# A nanobody against a DUF4279 domain-containing protein

The target is a DUF4279 domain-containing protein from Xanthomonadaceae, or possibly one domain of it.

Target sequence: MSSSVCYASLAIYAKHDREAEIVDLLGSAPSLAGERRGTFSCIYSTRDVLEHASVEEHVQYLQEKFSDSTQALTRLSDEGCEIRVWIYFGVAQVNRAFVLQDGFIKWLSLFNADVCVDAWVELES

Starting nanobody, the first template (numbered sequentially, as is the target): QVQLQESGGGLVQPGGSLRLSCAASGSTSNLANAGWYRQTPGNQRELVATISRSRITNYADSLKGRFTISRENAENTVYLQMNSLKPEDTAIYYCKYAALKNPHDFDDYWGQGTQVTVSS

Co-folded model of the target and the binder:
């Protein structure tokens, strides 16, 4: 039996290309940085980084990866960047659930980040 | 739809150099990050180097100093200069472009691969 797909990303949105500054502040290169329709996106994805991991494990990975960068993320938010955690969540069964722990929620609040779930029904082929 | 064409692979002796090229064609307006990966039989594809549209680079730690990634955005072409080649660099080298699908998600486009063989 295959497990349902999930992964997560931390996305930083800006009005213009701030890639060099963001990389310098966070100490790592994003999975992708680019601009579309006037929005610059800097995306740190867990896709293809973890195998057979739960949503909880994916978001824990992001929190650990950026644990020393909380002040940098706060600065980016204060400077007008929008910061969002995306959870990509496929459902192949009747239902599926995950928990975002208090520590993760409190951490995100420090830089005004929100969470968006991109959910879909997985179809057998 | 984006098509990628690699070139520049081949057979080379230890200590030699090769330059790989990867040109993208088709629907190229949203191309962003580009990179090179390599794969040996029975193993997962591994990162060699990436380069952003702003030319910010990232290299696998074991390859620093020997390989240089560069790009020409006007021609949608990414290059990998490989110097001081060793037999362990023998692999199929794949180029990749990533392109924004929307502000939060992206598609990866992969080349067909080009063989690099380092042997005496």
């Amino acid at each position: 039996m295959s497990s349902s797909v999930c992964y997560a990303s931390l996305a930083i949105y800006a009005k213009h290309d701030r890639e060099a500054e963001i990389v310098d502040l966070l100490g790592s290169a994003p999975s992708l940085a680019g601009e579309r329709r006037g929005t610059f996106s800097c995306i740190y994805s867990t896709r293809d980084v973890l195998e057979h991991a739960s949503v909880e494990e994916h978001v824990q990975y992001l929190q650990e990866k950026f644990s020393d960068s909380t002040q940098a993320l706060t600065r980016l938010s204060d400077e007008g960047c929008e910061i969002r955690v995306w959870i990509y969540f496929g459902v192949a069964q009747v239902n599926r659930a995950f928990v975002l722990q208090d520590g993760f929620i409190k951490w995100l609040s420090l830089f005004n980040a929100d969470v968006c779930v991109d959910a879909w029904v997985e179809l057998e082929s | 739809q984006v098509q990628l064409q690699e070139s520049g692979g081949g057979l080379v002796q230890p200590g030699g150099s090769l330059r790989l090229s990867c040109a993208a064609s088709g629907s190229t307006s949203n191309l962003a990050n580009a990179g090179w990966y390599r794969q040996t039989p029975g193993n997962q594809r591994e990162l060699v180097a990436t380069i952003s549209r702003s030319r910010i680079t990232n290299y696998a730690d074991s390859l620093k100093g020997r390989f240089t990634i560069s790009r020409e955005n006007a021609e949608n072409t990414v290059y990998l200069q490989m110097n001081s080649l060793k037999p362990e660099d023998t692999a199929i080298y794949y180029c990749k472009y990533a392109a924004l699908k929307n502000p939060h998600d992206f598609d990866d486009y992969w080349g067909q691969g080009t063989q690099v063989t380092v042997s005496s």

Every structure and binding outcome here is a computational prediction, not a measurement.

## CDR2 and the aromatic residues of CDR3

Does the nanobody mutation S54R give a stronger binder, a weaker binder, or no change?

Prediction: A weaker binder. In the template, S54 of CDR2 hydrogen-bonds to target D17. Arginine might seem a natural partner for that acid, but it cannot be placed with confidence, perhaps because it is too long for the site.

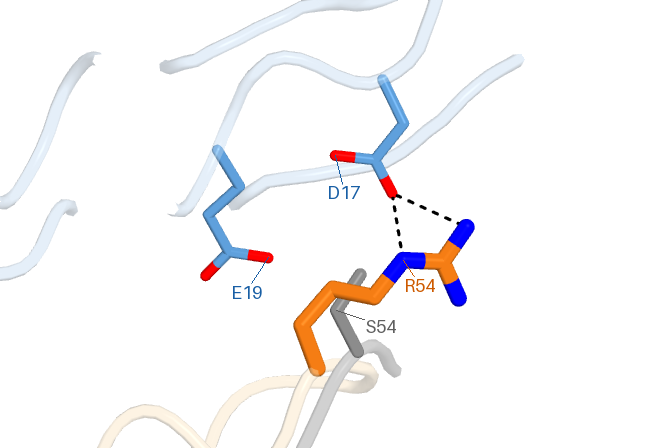
S54R beside target D17 and E19, with the old side chain in gray, the new one in orange and target residues in blue. Dashes in these pictures mark polar contacts in a single prediction; the description keeps to bonds found in a majority of the models.

Compared with the template, does the variant carrying L100W and F106W bind better?

Prediction: Yes, binding improves greatly. In CDR3, L100 lies against target L32, G34, E35 and R36. W100 gives up E35 but adds A33, S41 and I43. W106 keeps phenylalanine's contacts with target S31, L32, S45 and R47, leaves I43, and gains a backbone hydrogen bond to R47.

Nearby, nanobody P103 moves its backbone hydrogen bond from target S41 to Y13, while nanobody H104 loses its bond to Y88 and meets D118. The larger rings probably cover the strands around L32 more fully, though neither mutation can be credited alone. This variant becomes the template.

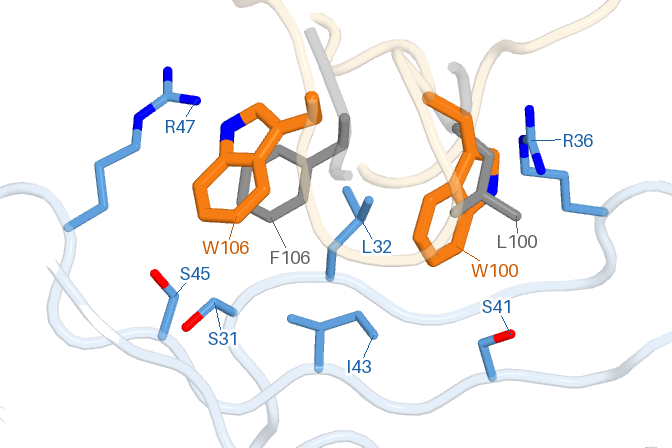
L100W and F106W with target S31, L32, R36, S41, I43, S45 and R47.

Does S54K improve the fit with the target?

Prediction: No, binding worsens sharply. Nanobody S54 now hydrogen-bonds to both D17 and E19 of the target, whereas lysine finds no reliable position. As with arginine, opposite charge does not appear to make up for losing a short hydroxyl side chain.

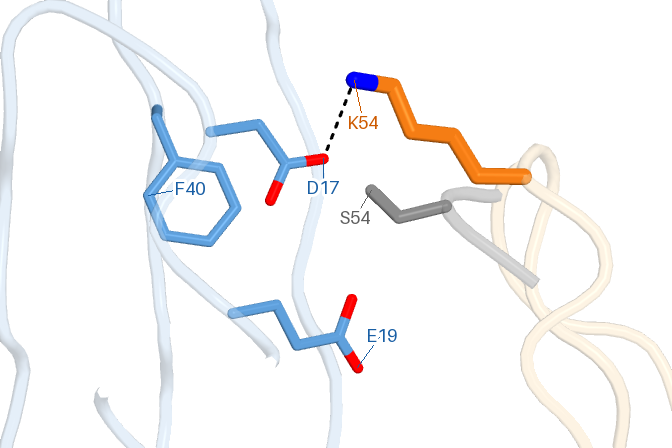
S54K with target D17, E19 and F40.

## Charged side chains and the edge of CDR2

Is the variant with S54K and D105N stronger, weaker, or unchanged?

Prediction: Much weaker. K54 only grazes target D17, and neighboring nanobody S52 loses its hydrogen bond to E19. In CDR3, N105 keeps aspartate's hydrogen bond to target Y7 but not its salt bridge to R47. S54K is already very costly alone, so this says little about D105N.

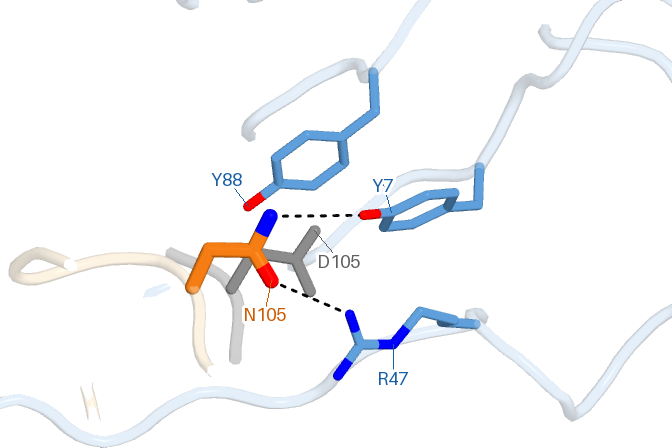
D105N with target Y7, R47 and Y88.

Set against the template, does the D108K variant bind better?

Prediction: No, binding declines. D108 in CDR3 forms a salt bridge with target R47 while sitting near the like-charged D48. Lysine reverses the arrangement, pairing with D48 and facing R47. The pairing with R47 seems to be the more valuable one.

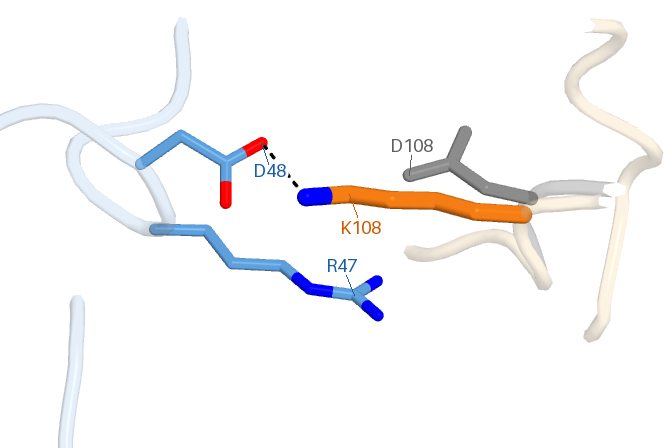
D108K with target R47 and D48.

Does D105R make the interface more complementary?

Prediction: Yes, binding improves. Nanobody D105 touches target Y7 and pairs with R47. Arginine reaches other partners, resting against Y88 and forming a salt bridge with D118. Nanobody H104 also settles against Y88 and regains its backbone hydrogen bond there.

These gains apparently outweigh the lost contacts, which include nanobody S54 with target E19 and nanobody W106 with target S31. The template takes on D105R.

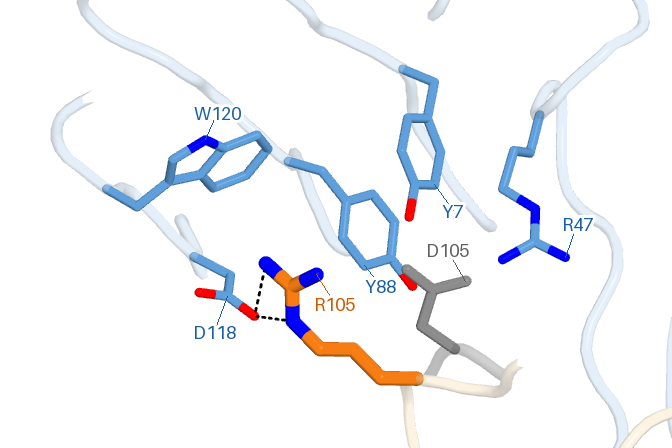
D105R with target Y7, R47, Y88, D118 and W120.

Where does N58V belong: stronger binder, weaker binder, or no change?

Prediction: Stronger binder. N58 in CDR2 rests against target A29, which valine hardly reaches, so this contact does not explain the gain. The effect may be indirect, since nanobody S54 recovers its bond to target E19 and nanobody W106 returns to target S31. N58V joins the template.

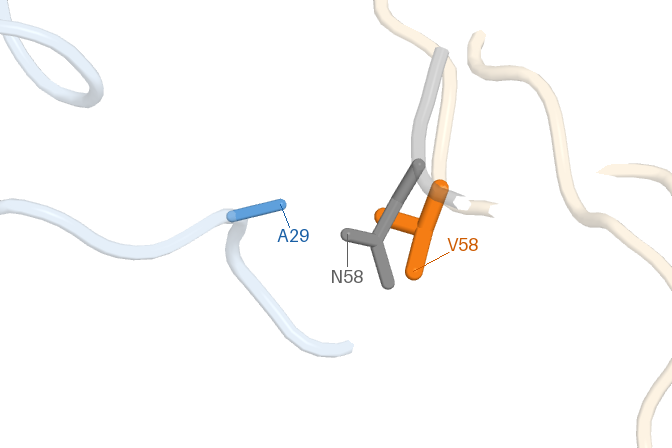
N58V with target A29.

## Contacts across the three CDRs

Does the variant with N33I and S54N bind better than the template?

Prediction: No, binding declines steeply. Nanobody N33, in CDR1, hydrogen-bonds to the backbone of target S31 and A33 and lies against L32. Isoleucine has no polar group for those bonds and touches P30 instead. Nanobody A32 also loses target L32, and nanobody P103 its bond to Y13.

N54 preserves serine's bonds to target D17 and E19. That points toward N33I as the main cause, although the mutations are not separated.

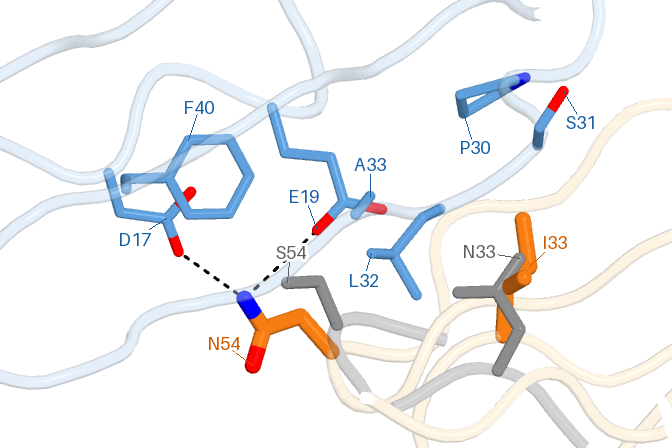
N33I and S54N with target D17, E19, P30, S31, L32 and A33.

Do S54G and H104R together improve the fit?

Prediction: No, binding worsens greatly. Glycine has no hydroxyl to offer target D17 and E19. In CDR3, R104 keeps histidine's contacts with target W86, Y88 and D118, and turns the hydrogen bond with D118 into a salt bridge. The clearer loss is at position 54, but a cost from arginine cannot be excluded.

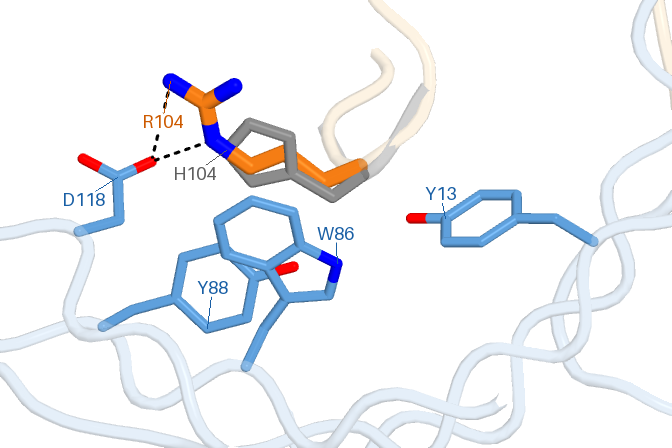
H104R with target Y13, W86, Y88 and D118.

Is the S54Y variant a stronger binder, a weaker one, or no different?

Prediction: A much weaker one. Tyrosine lies against target D17, G34 and F40 and hydrogen-bonds to the backbone of E35, but serine's bonds to D17 and E19 are gone. Its hydroxyl probably sits too far out to replace them, and the added surface does not compensate.

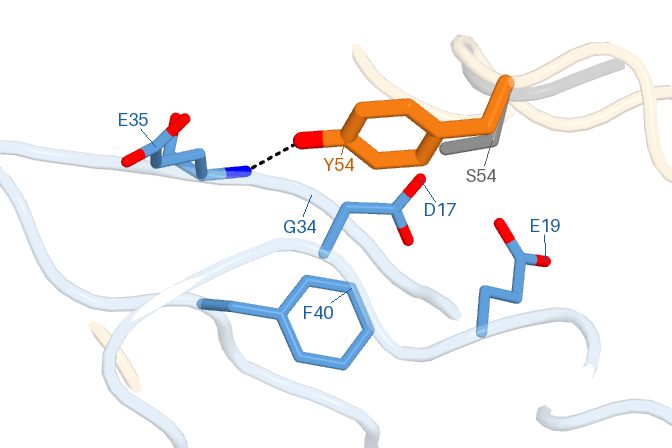
S54Y with target D17, E19, G34, E35 and F40.

Relative to the template, is binding better with W100N and R105S?

Prediction: No, binding declines severely. N100 still touches target L32 and R36 and bonds to the backbone of E35, but gives up tryptophan's contacts with A33, G34, S41 and I43. S105 falls short of target Y88 and cannot form arginine's salt bridge with D118. Nanobody H104 also loses its bond to Y88. Either smaller side chain, or both, could account for the drop.

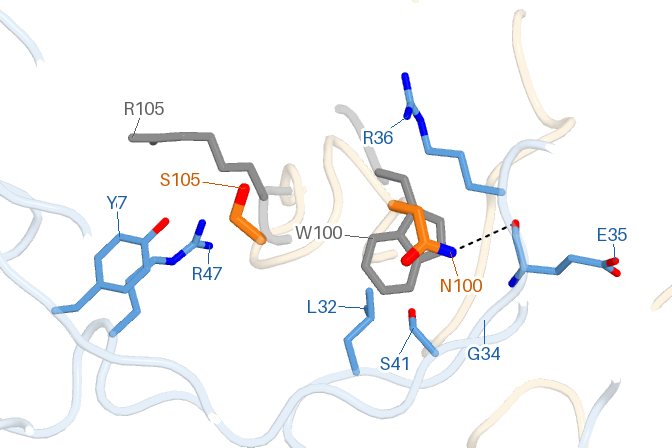
W100N and R105S with target Y7, L32, G34, E35, R36, S41 and R47.

## The target's strands and acidic patch

Does A98S improve complementarity with the target?

Prediction: No, binding is essentially unchanged. Alanine and serine at this CDR3 position both just brush target L32, so the added hydroxyl seems to have little to gain or disturb. The template keeps alanine.

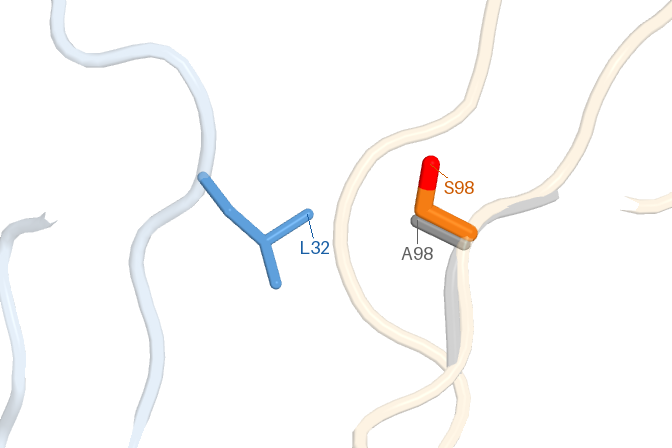
A98S with target L32.

Does P103A make binding stronger, weaker, or leave it as it is?

Prediction: About as it is. Alanine loses proline's packing against target Y13, and nanobody H104 loses its packing against D118. The hydrogen bond to Y13 survives because it comes from the backbone, which may explain the tolerance. The template keeps proline.

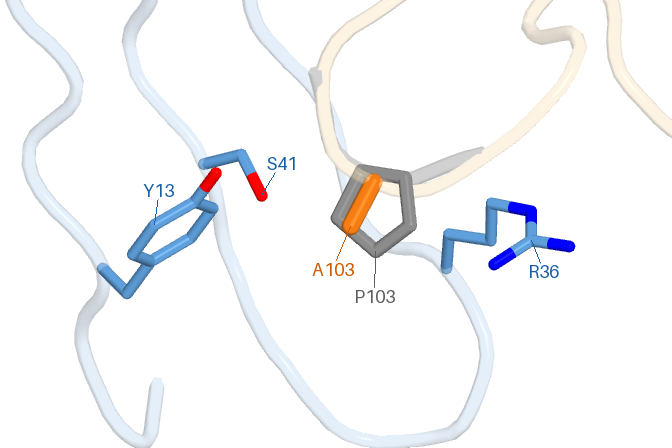
P103A with target Y13, R36 and S41.

Does the N33M variant bind better than the template?

Prediction: No, binding declines. Methionine keeps contact with target L32 but cannot make asparagine's hydrogen bonds to the backbone of S31 and A33. Nanobody W106 also slips off target S31. In line with the isoleucine variant, this suggests that the exposed strand backbone needs a polar partner.

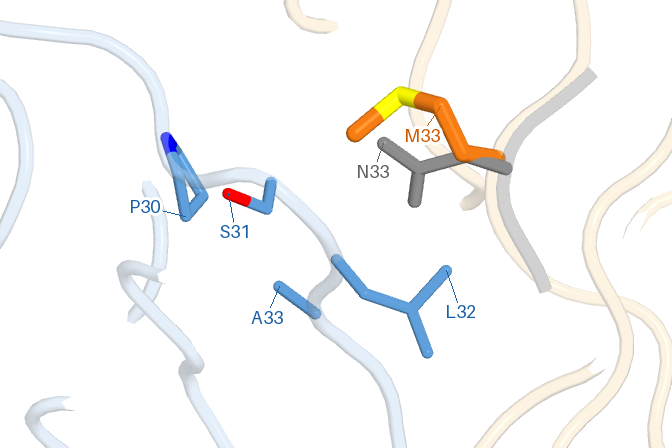
N33M with target P30, S31, L32 and A33.

Does S54T give a better fit at the interface?

Prediction: No, binding worsens. Threonine retains the hydrogen bond to target E19 but loses the one to D17. Its extra methyl group may keep the hydroxyl from sitting where it can serve both acids.

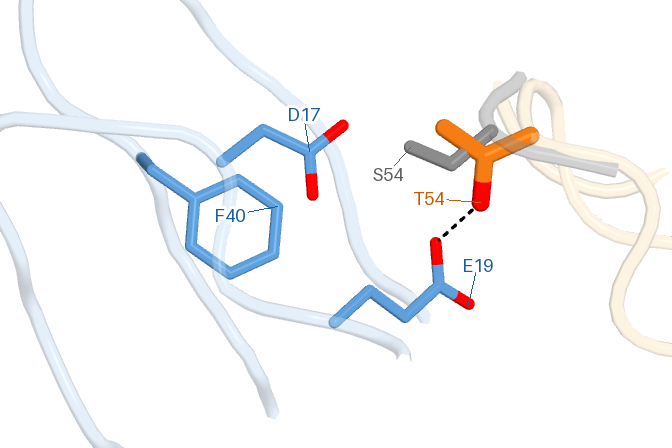
S54T with target D17, E19 and F40.

Which describes P103V: stronger binder, weaker binder, or no change?

Prediction: No real change. Like proline, valine lies against target Y13 and hydrogen-bonds to it through the backbone. The proline ring appears dispensable, but replacing it brings no benefit, and the template stays as it is.

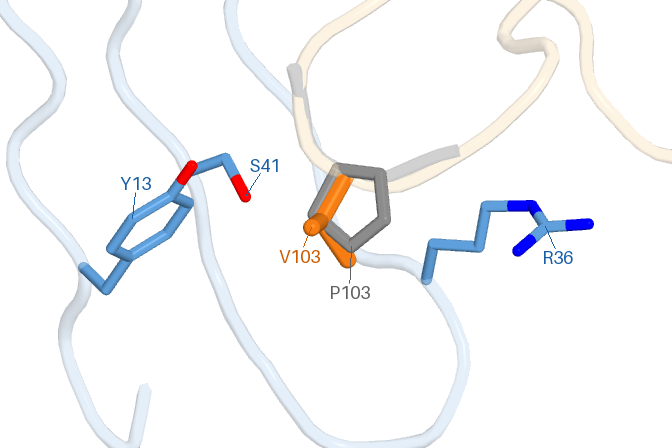
P103V with target Y13, R36 and S41.

## What the target wants from a binder

The best design carries N58V, L100W, D105R and F106W. It is predicted to bind far better than the starting nanobody, and its interface is modelled with confidence.

Final sequence: QVQLQESGGGLVQPGGSLRLSCAASGSTSNLANAGWYRQTPGNQRELVATISRSRITVYADSLKGRFTISRENAENTVYLQMNSLKPEDTAIYYCKYAAWKNPHRWDDYWGQGTQVTVSS

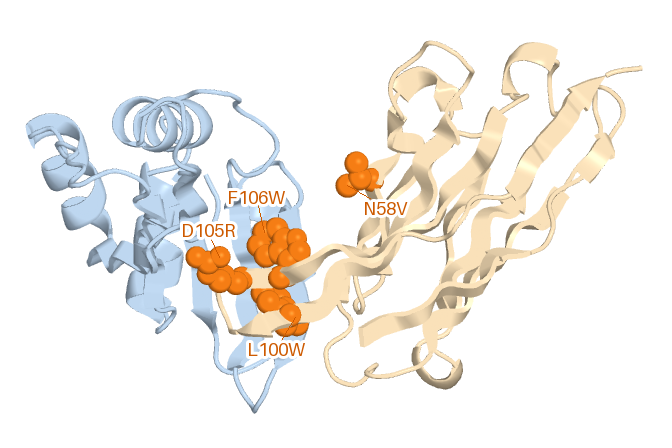
The whole final complex, with the target in pale blue, the nanobody in pale orange and the side chains that differ from the start as orange spheres.

The predictions favor large aromatic side chains at nanobody positions 100 and 106, where a pair of tryptophans covers the target's strands around L32 and I43. They favor arginine at 105, reaching target Y88 and D118 alongside nanobody H104, and aspartate at 108, paired with target R47.

Short polar side chains hold the other main contacts: asparagine at nanobody position 33 for the backbone of target S31 and A33, and serine at 54 for target D17 and E19. Valine is preferred to asparagine at 58, possibly indirectly. Position 98 accepts alanine or serine, and 103 accepts proline, alanine or valine.

The predictions argue against hydrophobic replacements at 33, lysine at 108, and shrinking 100 and 105 together. At 54, they discourage long or bulky side chains, even positively charged ones facing the acids, and threonine also falls short of serine.